# Reading a minibinder's interface with a BsuPI domain protein

The target was the intracellular proteinase inhibitor BsuPI domain-containing protein from a Thermoplasmata archaeon.

Target sequence: MKIISVGEKDMVWHFGERVTLNVTVKSSTLLDNVTITIAGLKNKLNQMKLYKSTVIELAKGTDIISFSYSVPTCSPCNRLDPGVYYVNATISRNGEVLAEGSGTVKLVK

Starting binder: SLDEYLKEDVDDFNFEISEEDKKELREMIKNSYKNEGKLSEEEKREIIEEYGQILAYGLYYNELQKGELTKEEAKKIFIKYAKFIKKEIEEYEQ

The two are predicted to dock like this:
Amino acid sequence: MKIISVGEKDMVWHFGERVTLNVTVKSSTLLDNVTITIAGLKNKLNQMKLYKSTVIELAKGTDIISFSYSVPTCSPCNRLDPGVYYVNATISRNGEVLAEGSGTVKLVK
Amino acid sequence: SLDEYLKEDVDDFNFEISEEDKKELREMIKNSYKNEGKLSEEEKREIIEEYGQILAYGLYYNELQKGELTKEEAKKIFIKYAKFIKKEIEEYEQ
């Protein structure tokens, strides 16, 4: 089990925009009851402004899992400045981590 | 499921949504309607789940990793946010 990529190379998101994040995974077998968790856009208070978790089924081979997300506005309440942020993906099953991956995104106005 | 969570009683759980979070959620709902004009039932469910997960699991990510917040407590926080967002959507449409 491997995460091939989290998002695209040189990915840019605008504040307030609805975006799609693609996570490419490769599985050697068919697996059901797999949890994929996306966490990122960590602000200065160590809060993740991106967090999505869902249960999926992974086919043998390469899968692309797509996540829709509304990027927060650039406001003082969010404390999310323009810049480069990590976006992390974790695949787990029955409480065990099977794979981890990371990507970056540039947040602009 | 979200439907089952919305039926669960968490009134005895000691957690209050901050006024800052309430203000942000109201603004997000307002912007969603300005951008879309009208929200389908599926879109409402997606908003509730997306922001509920961020506000319960994203904001307390470090506490969950350290074991200072249990998964059951985070679920109750999620339910409180989900109920609040649902109520605010209903009020916005009135």

All structures and effects were computed rather than measured, with each outcome drawn from a comparison of predicted interfaces.

## The binder's second and third helices

Round 1 changed the binder's glutamate 24 to aspartate and asparagine 35 to leucine in helix 2, and isoleucine 54 to glutamine in helix 3. The starting design, the first incumbent, had no reliable placement from which to read contacts. Put simply, these mutations were predicted to loosen binding. The variant could not be placed reliably either, leaving the loss unexplained.

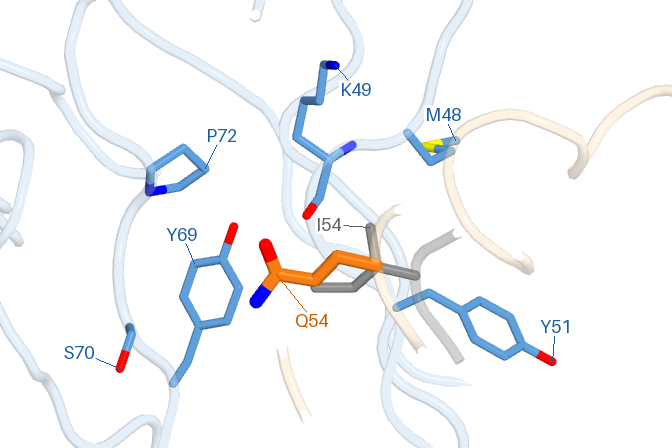
Isoleucine 54 to glutamine near the target's Met48, Lys49, Tyr51 and Tyr69, with the old side chain gray, the new one orange and target residues blue. The close-ups each come from a single predicted structure, whose polar contacts are dashed; some don't hold up in repeat predictions, and the text doesn't count them.

Round 2 changed glutamate 20 to isoleucine in helix 2, and glutamine 53 to asparagine and leucine 59 to glutamine in helix 3, again with no known contacts. The modeled mutations appeared to impair binding. Placement remained uncertain, and the starting design stayed.

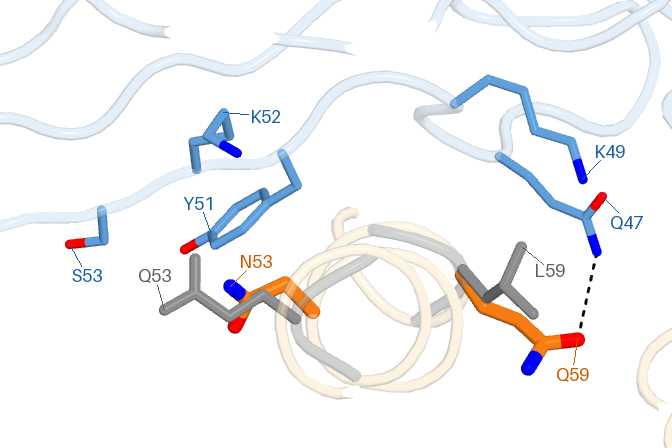
Glutamine 53 to asparagine and leucine 59 to glutamine, with the target's Gln47, Lys49, Tyr51 and Ser53.

Round 3 changed isoleucine 54 to glutamine, leucine 55 to phenylalanine and asparagine 62 to aspartate, all in the still unplaced helix 3. Carrying these, the binder was expected to attach more firmly, and it became the incumbent. Asp62 hydrogen-bonded to and packed against the target's Asn46, while Gln54 grazed the target's Met48, Lys49, Tyr51 and Tyr69. Phe55 found no lasting partner. Asp62 may have helped anchor the helix, since Gln54 had not sufficed in round 1.

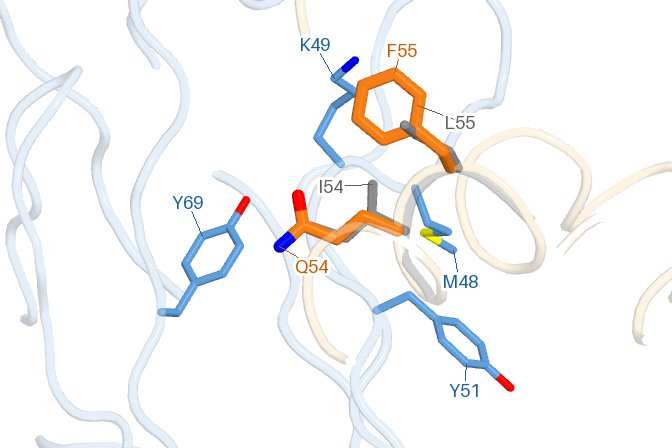
Isoleucine 54 to glutamine and leucine 55 to phenylalanine, with the target's Met48, Lys49, Tyr51 and Tyr69.

Round 4 changed tyrosine 5 to glutamate in helix 1, and glutamate 42 to lysine and leucine 59 to asparagine in helix 3. Only Leu59 had a steady contact, against the target's Gln47. Our model suggested that the mutations greatly enhanced recognition, and all were carried forward. Asn59 kept that contact, while Glu5 and the binder's Lys42 made none. Glu24 gained packing on the target's Asn78, and Gln53 lost a hydrogen bond to the backbone of the target's Ser53. Asparagine may suit the polar Gln47 better, but the contacts hardly explained so large a gain.

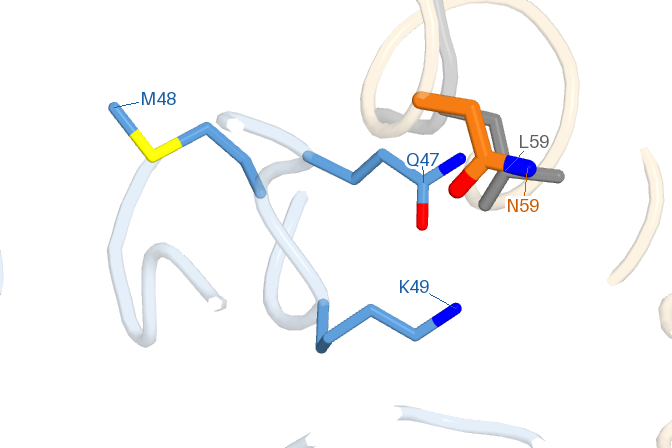
Leucine 59 to asparagine, with the target's Gln47, Met48 and Lys49.

## Around the target's Met48 and Lys49

Round 5 changed glutamate 24 to histidine, glycine 58 to aspartate and aspartate 62 to glutamine. Glu24 had formed a salt bridge with the target's Lys49 and packed on its Cys77 and Asn78. Gly58 had shared a backbone hydrogen bond with the target's Met48, and Asp62 a salt bridge with the target's Lys42. In short, predicted binding became far weaker, and the incumbent stood. No dependable pose remained. Two bridging charges were gone, and a side chain at 58 may have obstructed the close backbone approach that glycine allows.

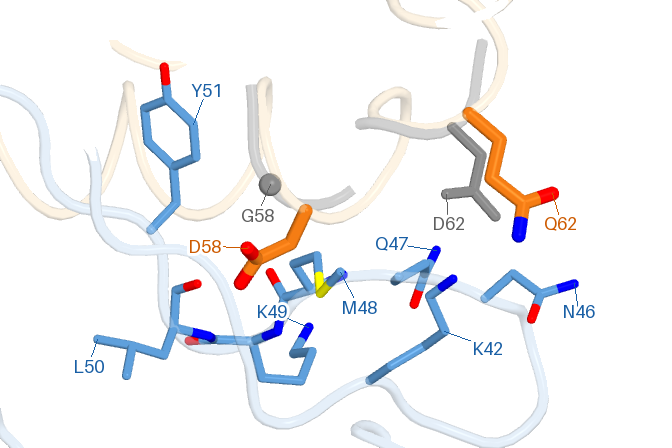
Glycine 58 to aspartate and aspartate 62 to glutamine, laid onto the earlier pose beside the target's Lys42, Asn46 and Met48.

Round 6 changed lysine 23 to glycine, glutamine 54 to lysine and tyrosine 57 to phenylalanine. Lys23 had rested on the target's Cys77, and Tyr57 on the target's Tyr51. Gln54 had packed on the target's Lys49 and hydrogen-bonded to its backbone. As modeled, the mutations severely impaired binding and were dropped. Phe57 retained its packing, but Gly23 lost contact, Lys54 only brushed the target, and Glu24 lost its salt bridge. New contacts from Gln53 did not compensate. Lysine lacks glutamine's amide and may have been repelled by the target's Lys49.

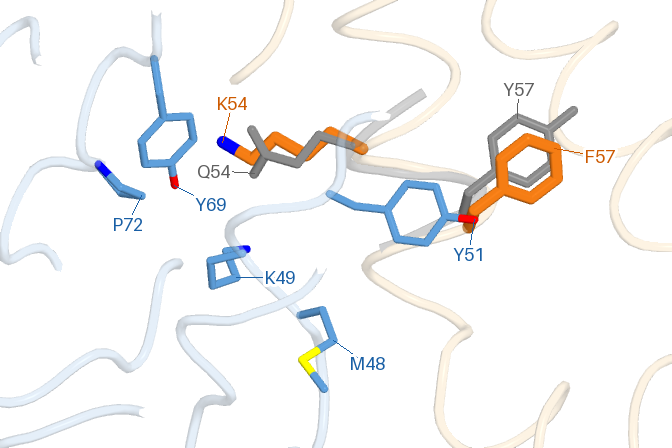
Glutamine 54 to lysine and tyrosine 57 to phenylalanine, with the target's Met48, Lys49, Tyr51 and Pro72.

Round 7 changed glutamate 24 to aspartate and, in helix 4, lysine 83 to arginine. Glu24 had bridged to the target's Lys49, whereas Lys83 had no steady partner. With this pair, the binder was expected to attach much less firmly, so neither was kept. Asp24 still touched the target's Cys77 but paired with its Arg79 instead, and Arg83 made no lasting contact. Being one carbon shorter, aspartate perhaps could not reach Lys49.

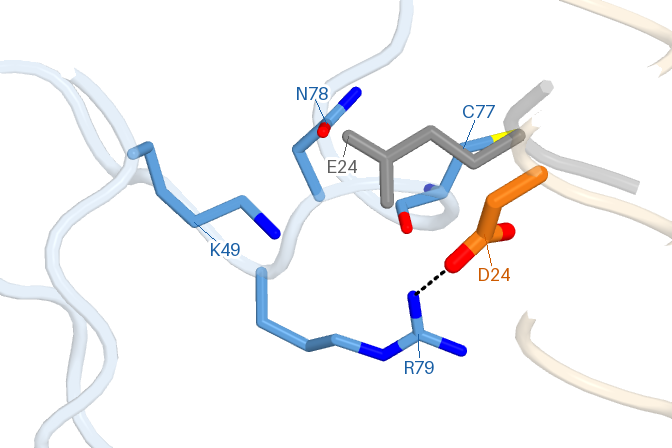
Glutamate 24 to aspartate, with the target's Lys49, Cys77, Asn78 and Arg79.

Round 8 changed phenylalanine 55 to histidine, asparagine 59 to serine and aspartate 62 to phenylalanine. The old residues had, respectively, grazed the target's Lys49, packed on its Gln47 and bridged to its Lys42. Our model suggested essentially unchanged recognition, and the incumbent remained. His55 lost contact, Ser59 still met Gln47, and Phe62 lay against the target's Lys42, Asn46 and Met48. That packing, with new contacts from Glu20 and Glu50, may have offset the lost salt bridge.

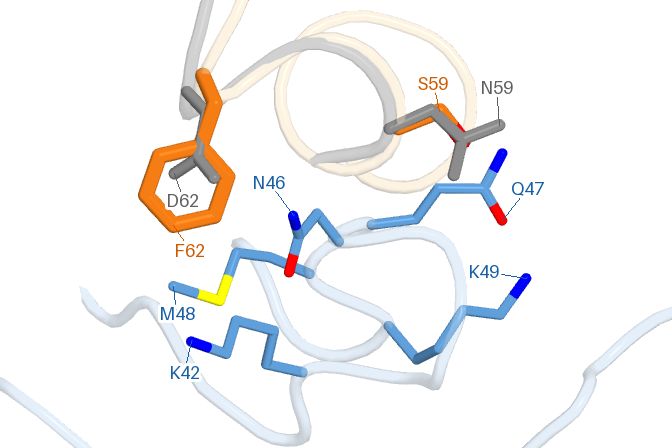
Aspartate 62 to phenylalanine and asparagine 59 to serine, with the target's Lys42, Asn46, Gln47 and Met48.

Round 9 changed glutamate 4 to aspartate in helix 1, where there was no steady contact, and glutamate 24 to aspartate, at the bridge to the target's Lys49. Simply stated, the binder was predicted to stick less tightly, and the pair was discarded. Asp24 again turned to the target's Arg79. Asn59 gained a hydrogen bond to the target's Lys49, but this and other new contacts apparently could not replace the original pairing.

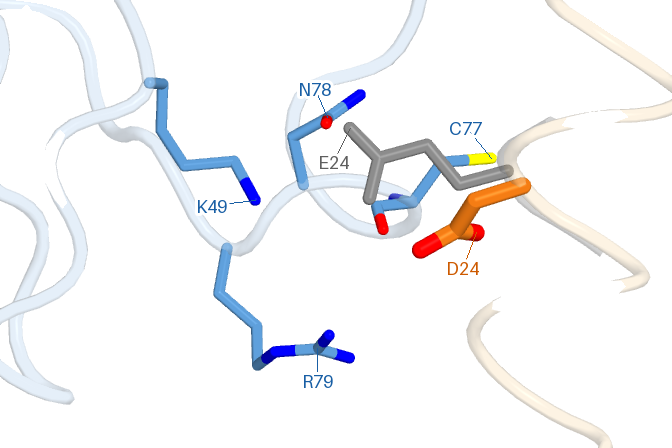
Glutamate 24 to aspartate, among the target's Lys49, Cys77, Asn78 and Arg79.

## The target's strands and the region near Cys77

Round 10 changed glutamate 50 to leucine, glutamine 53 to glutamate and phenylalanine 55 to isoleucine in helix 3. Glu50 had formed salt bridges with the target's Arg18 and Lys52, while the other two had only skimmed the surface. The modeled mutations appeared to impair binding greatly and were set aside. The binder lost its reliable placement, plausibly because leucine offered no charge to those two basic residues.

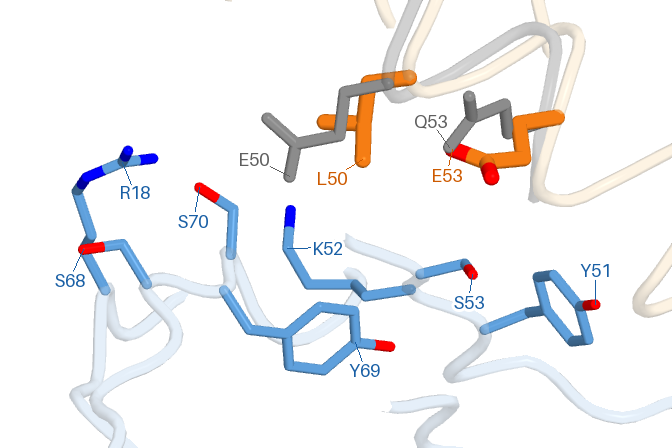
Glutamate 50 to leucine and glutamine 53 to glutamate, with the target's Arg18, Tyr51, Lys52 and Ser53.

Round 11 changed glutamate 50 to lysine, glutamine 54 to phenylalanine and asparagine 59 to aspartate. These residues had engaged the target's Arg18 and Lys52, its Lys49 backbone, and its Gln47, respectively. Carrying all three, the binder was expected to attach far less firmly, and the incumbent held. No trustworthy pose emerged. Lys50 would face like charges and the Phe54 side chain could not hydrogen-bond, though neither effect was isolated.

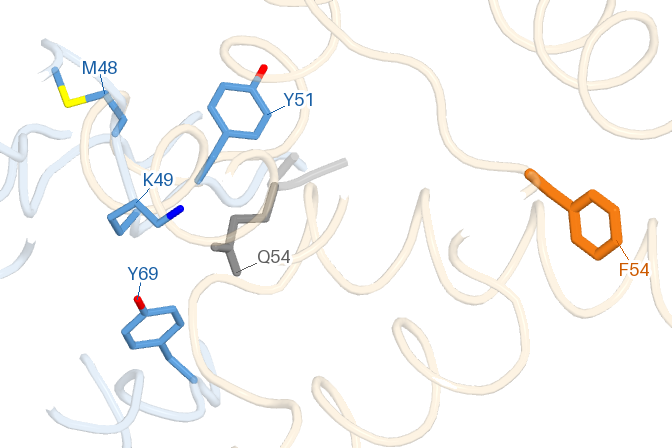
Glutamine 54 to phenylalanine, laid onto the earlier pose with the target's Met48, Lys49, Tyr51 and Tyr69.

Round 12 changed glutamate 8 to isoleucine, in a loop without steady contacts, and glutamate 24 to aspartate, opposite the target's Lys49, Cys77 and Asn78. Our model suggested hindered recognition, so both were dropped. Asp24 retained only a bridge to the target's Arg79, and Gln54 lost its backbone hydrogen bond, although Asn31 and Asn59 each gained a hydrogen bond. The recurring loss with different companion mutations suggested that length mattered at position 24.

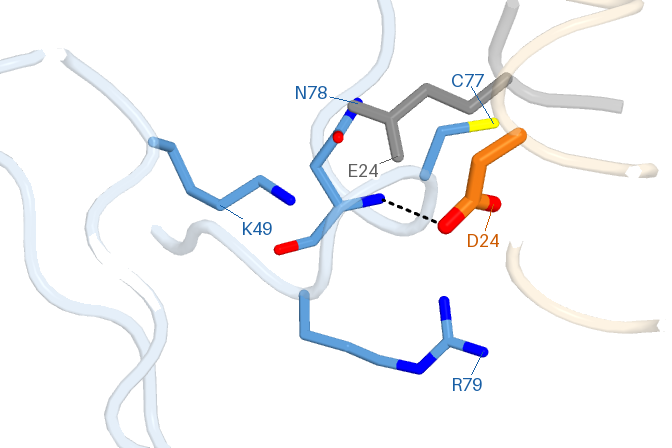
Glutamate 24 to aspartate, beside the target's Lys49, Cys77, Asn78 and Arg79.

Round 13 changed lysine 23 to tyrosine, asparagine 31 to arginine and glutamate 50 to lysine. Lys23 had packed on the target's Cys77, Asn31 had grazed its Thr73, and Glu50 had bridged its Arg18 and Lys52. Put simply, predicted binding was much weaker, and the incumbent stayed. The binder shifted, and none of the new residues held a contact. Charge reversal at 50 was a likely contributor.

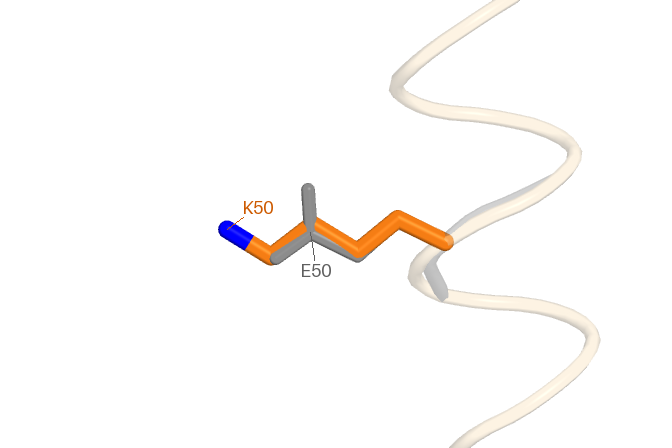
Glutamate 50 to lysine, with the old binder laid onto the new pose and no target residue near enough to draw.

Round 14 changed glutamate 27 to leucine in helix 2 and glutamine 53 to methionine. Glu27 had hydrogen-bonded to the target's Thr73, and Gln53 had lightly touched the target's Tyr51 and Ser53. In the model, the pair impaired binding and was not retained. Met53 packed on that tyrosine, but Leu27 lost contact. The added packing may have been worth less than the hydrogen bond.

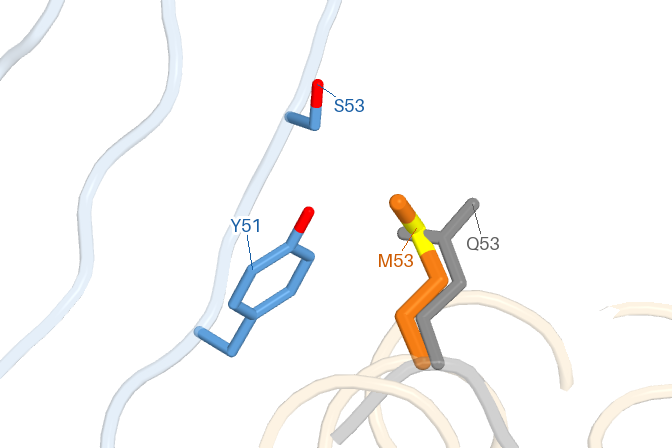
Glutamine 53 to methionine, with the target's Tyr51 and Ser53.

## Near the target's Gln47, Glu17 and Arg18

Round 15 changed asparagine 59 to serine and glutamate 63 to alanine in helix 3. Asn59 had packed on the target's Gln47, while Glu63 had no steady partner. With these mutations, the binder was expected to attach about as firmly, leaving the incumbent in place. Ser59 preserved the contact and Ala63 added none. As in round 8, a small, neutral, polar residue seemed adequate at 59.

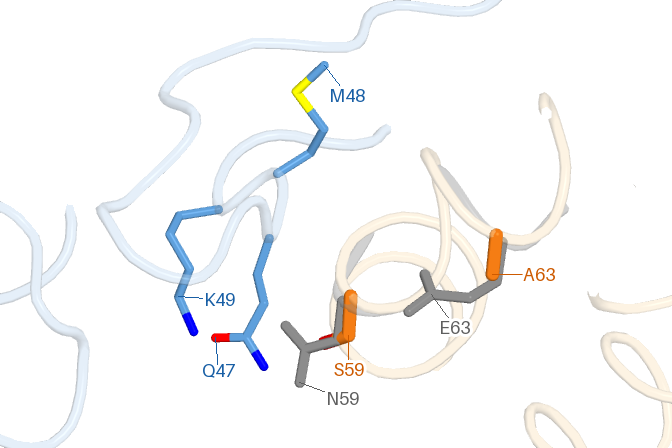
Asparagine 59 to serine and glutamate 63 to alanine, with the target's Gln47, Met48 and Lys49.

Round 16 changed asparagine 35 to leucine in helix 2 and glutamate 49 to leucine in helix 3. Neither had made a lasting contact. Our model suggested enhanced recognition, and this variant became the incumbent. Leu35 packed on the target's Glu17, while Leu49 remained without a partner. Asn31 gained packing on the target's Thr73, and Asn31 and Glu50 hydrogen-bonded to the target's backbone at Gly16 and Ser70, respectively. Leu35 may have seated helix 2 better, although it had not rescued the unplaced design in round 1, and Leu49 could share the credit.

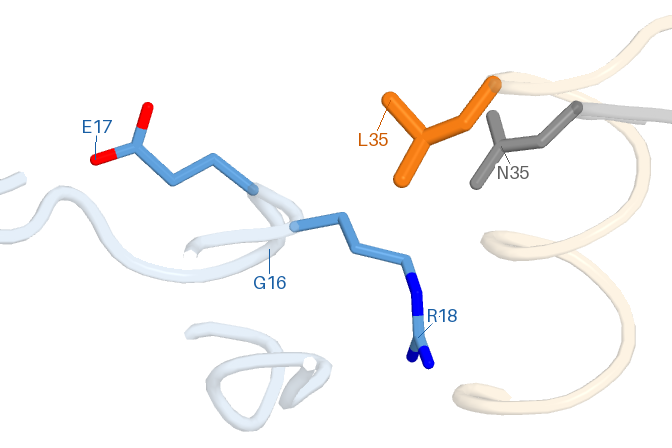
Asparagine 35 to leucine, with the target's Gly16, Glu17 and Arg18.

Round 17 changed glutamate 50 to valine and asparagine 59 to aspartate. Glu50 had engaged the target's Arg18, Lys52 and Ser70, and Asn59 its Gln47 and Lys49. In short, the binder was predicted to stick far less tightly, and both mutations were discarded. Its placement became uncertain. Valine could supply neither salt bridges nor a side-chain hydrogen bond, and Asp59 was never tested apart from a mutation at 50.

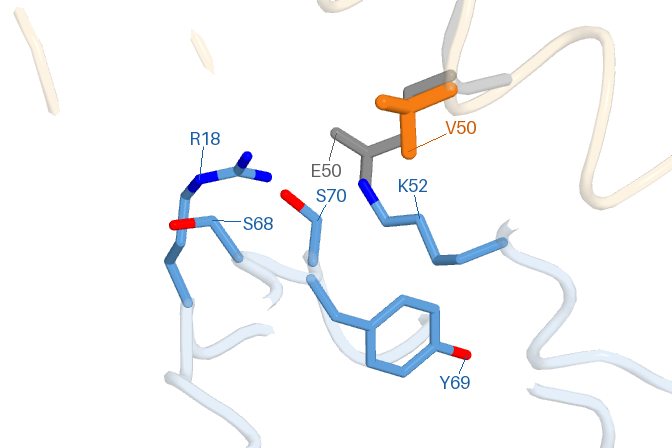
Glutamate 50 to valine, laid onto the earlier pose with the target's Arg18, Lys52 and Ser70.

Round 18 changed glutamate 27 to leucine, leucine 35 to serine and glutamate 50 to aspartate. Glu27 had by now only grazed the target's Thr73, Leu35 had packed on its Glu17, and Glu50 had bridged its Arg18 and Lys52. The modeled mutations appeared to impair binding, so the incumbent stood. Leu27 packed on Thr73, but Ser35 lost contact, Asn31 lost its partners and Glu24 its salt bridge. Asp50 bridged only to Lys52, suggesting that it had the charge but lacked the reach.

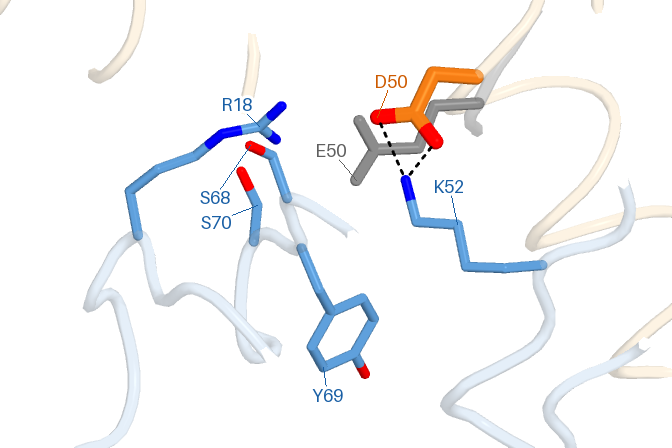
Glutamate 50 to aspartate, with the target's Arg18, Lys52 and Ser70.

## The interface as a whole

The best design came from round 16 and combined the mutations of rounds 3, 4 and 16. It was predicted to bind far better than the start, with a confidently modeled interface.

Final binder: SLDEELKEDVDDFNFEISEEDKKELREMIKNSYKLEGKLSEKEKREIILEYGQQFAYGNYYDELQKGELTKEEAKKIFIKYAKFIKKEIEEYEQ

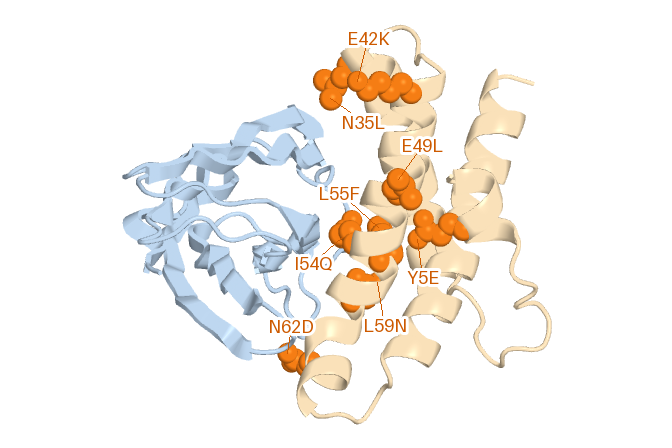
The final complex, with the target pale blue, the binder pale orange and side chains that differ from the start as orange spheres.

Although no mutation was tested alone, the predictions favored long acidic side chains at two binder positions: Glu50 for the target's Arg18 and Lys52, and Glu24 for its Lys49. Along helix 3, they favored Gln54 and Gly58 for hydrogen bonds to the target's backbone, and asparagine or serine at 59 beside its Gln47. Position 62 accepted aspartate for a salt bridge or phenylalanine for packing. The binder's Tyr51, Tyr57 and Tyr61 supplied aromatic packing, the last against the target's Ala39, Met48 and Tyr51. On helix 2, the favored design placed Lys23 on the target's Cys77, Asn31 at its Gly16 and Thr73, and Leu35 on its Glu17.

The predictions argued most consistently against shortening either key glutamate or removing its negative charge. More tentatively, they disfavored a side chain at 58, lysine or phenylalanine at 54, and replacing Lys23 or Glu27.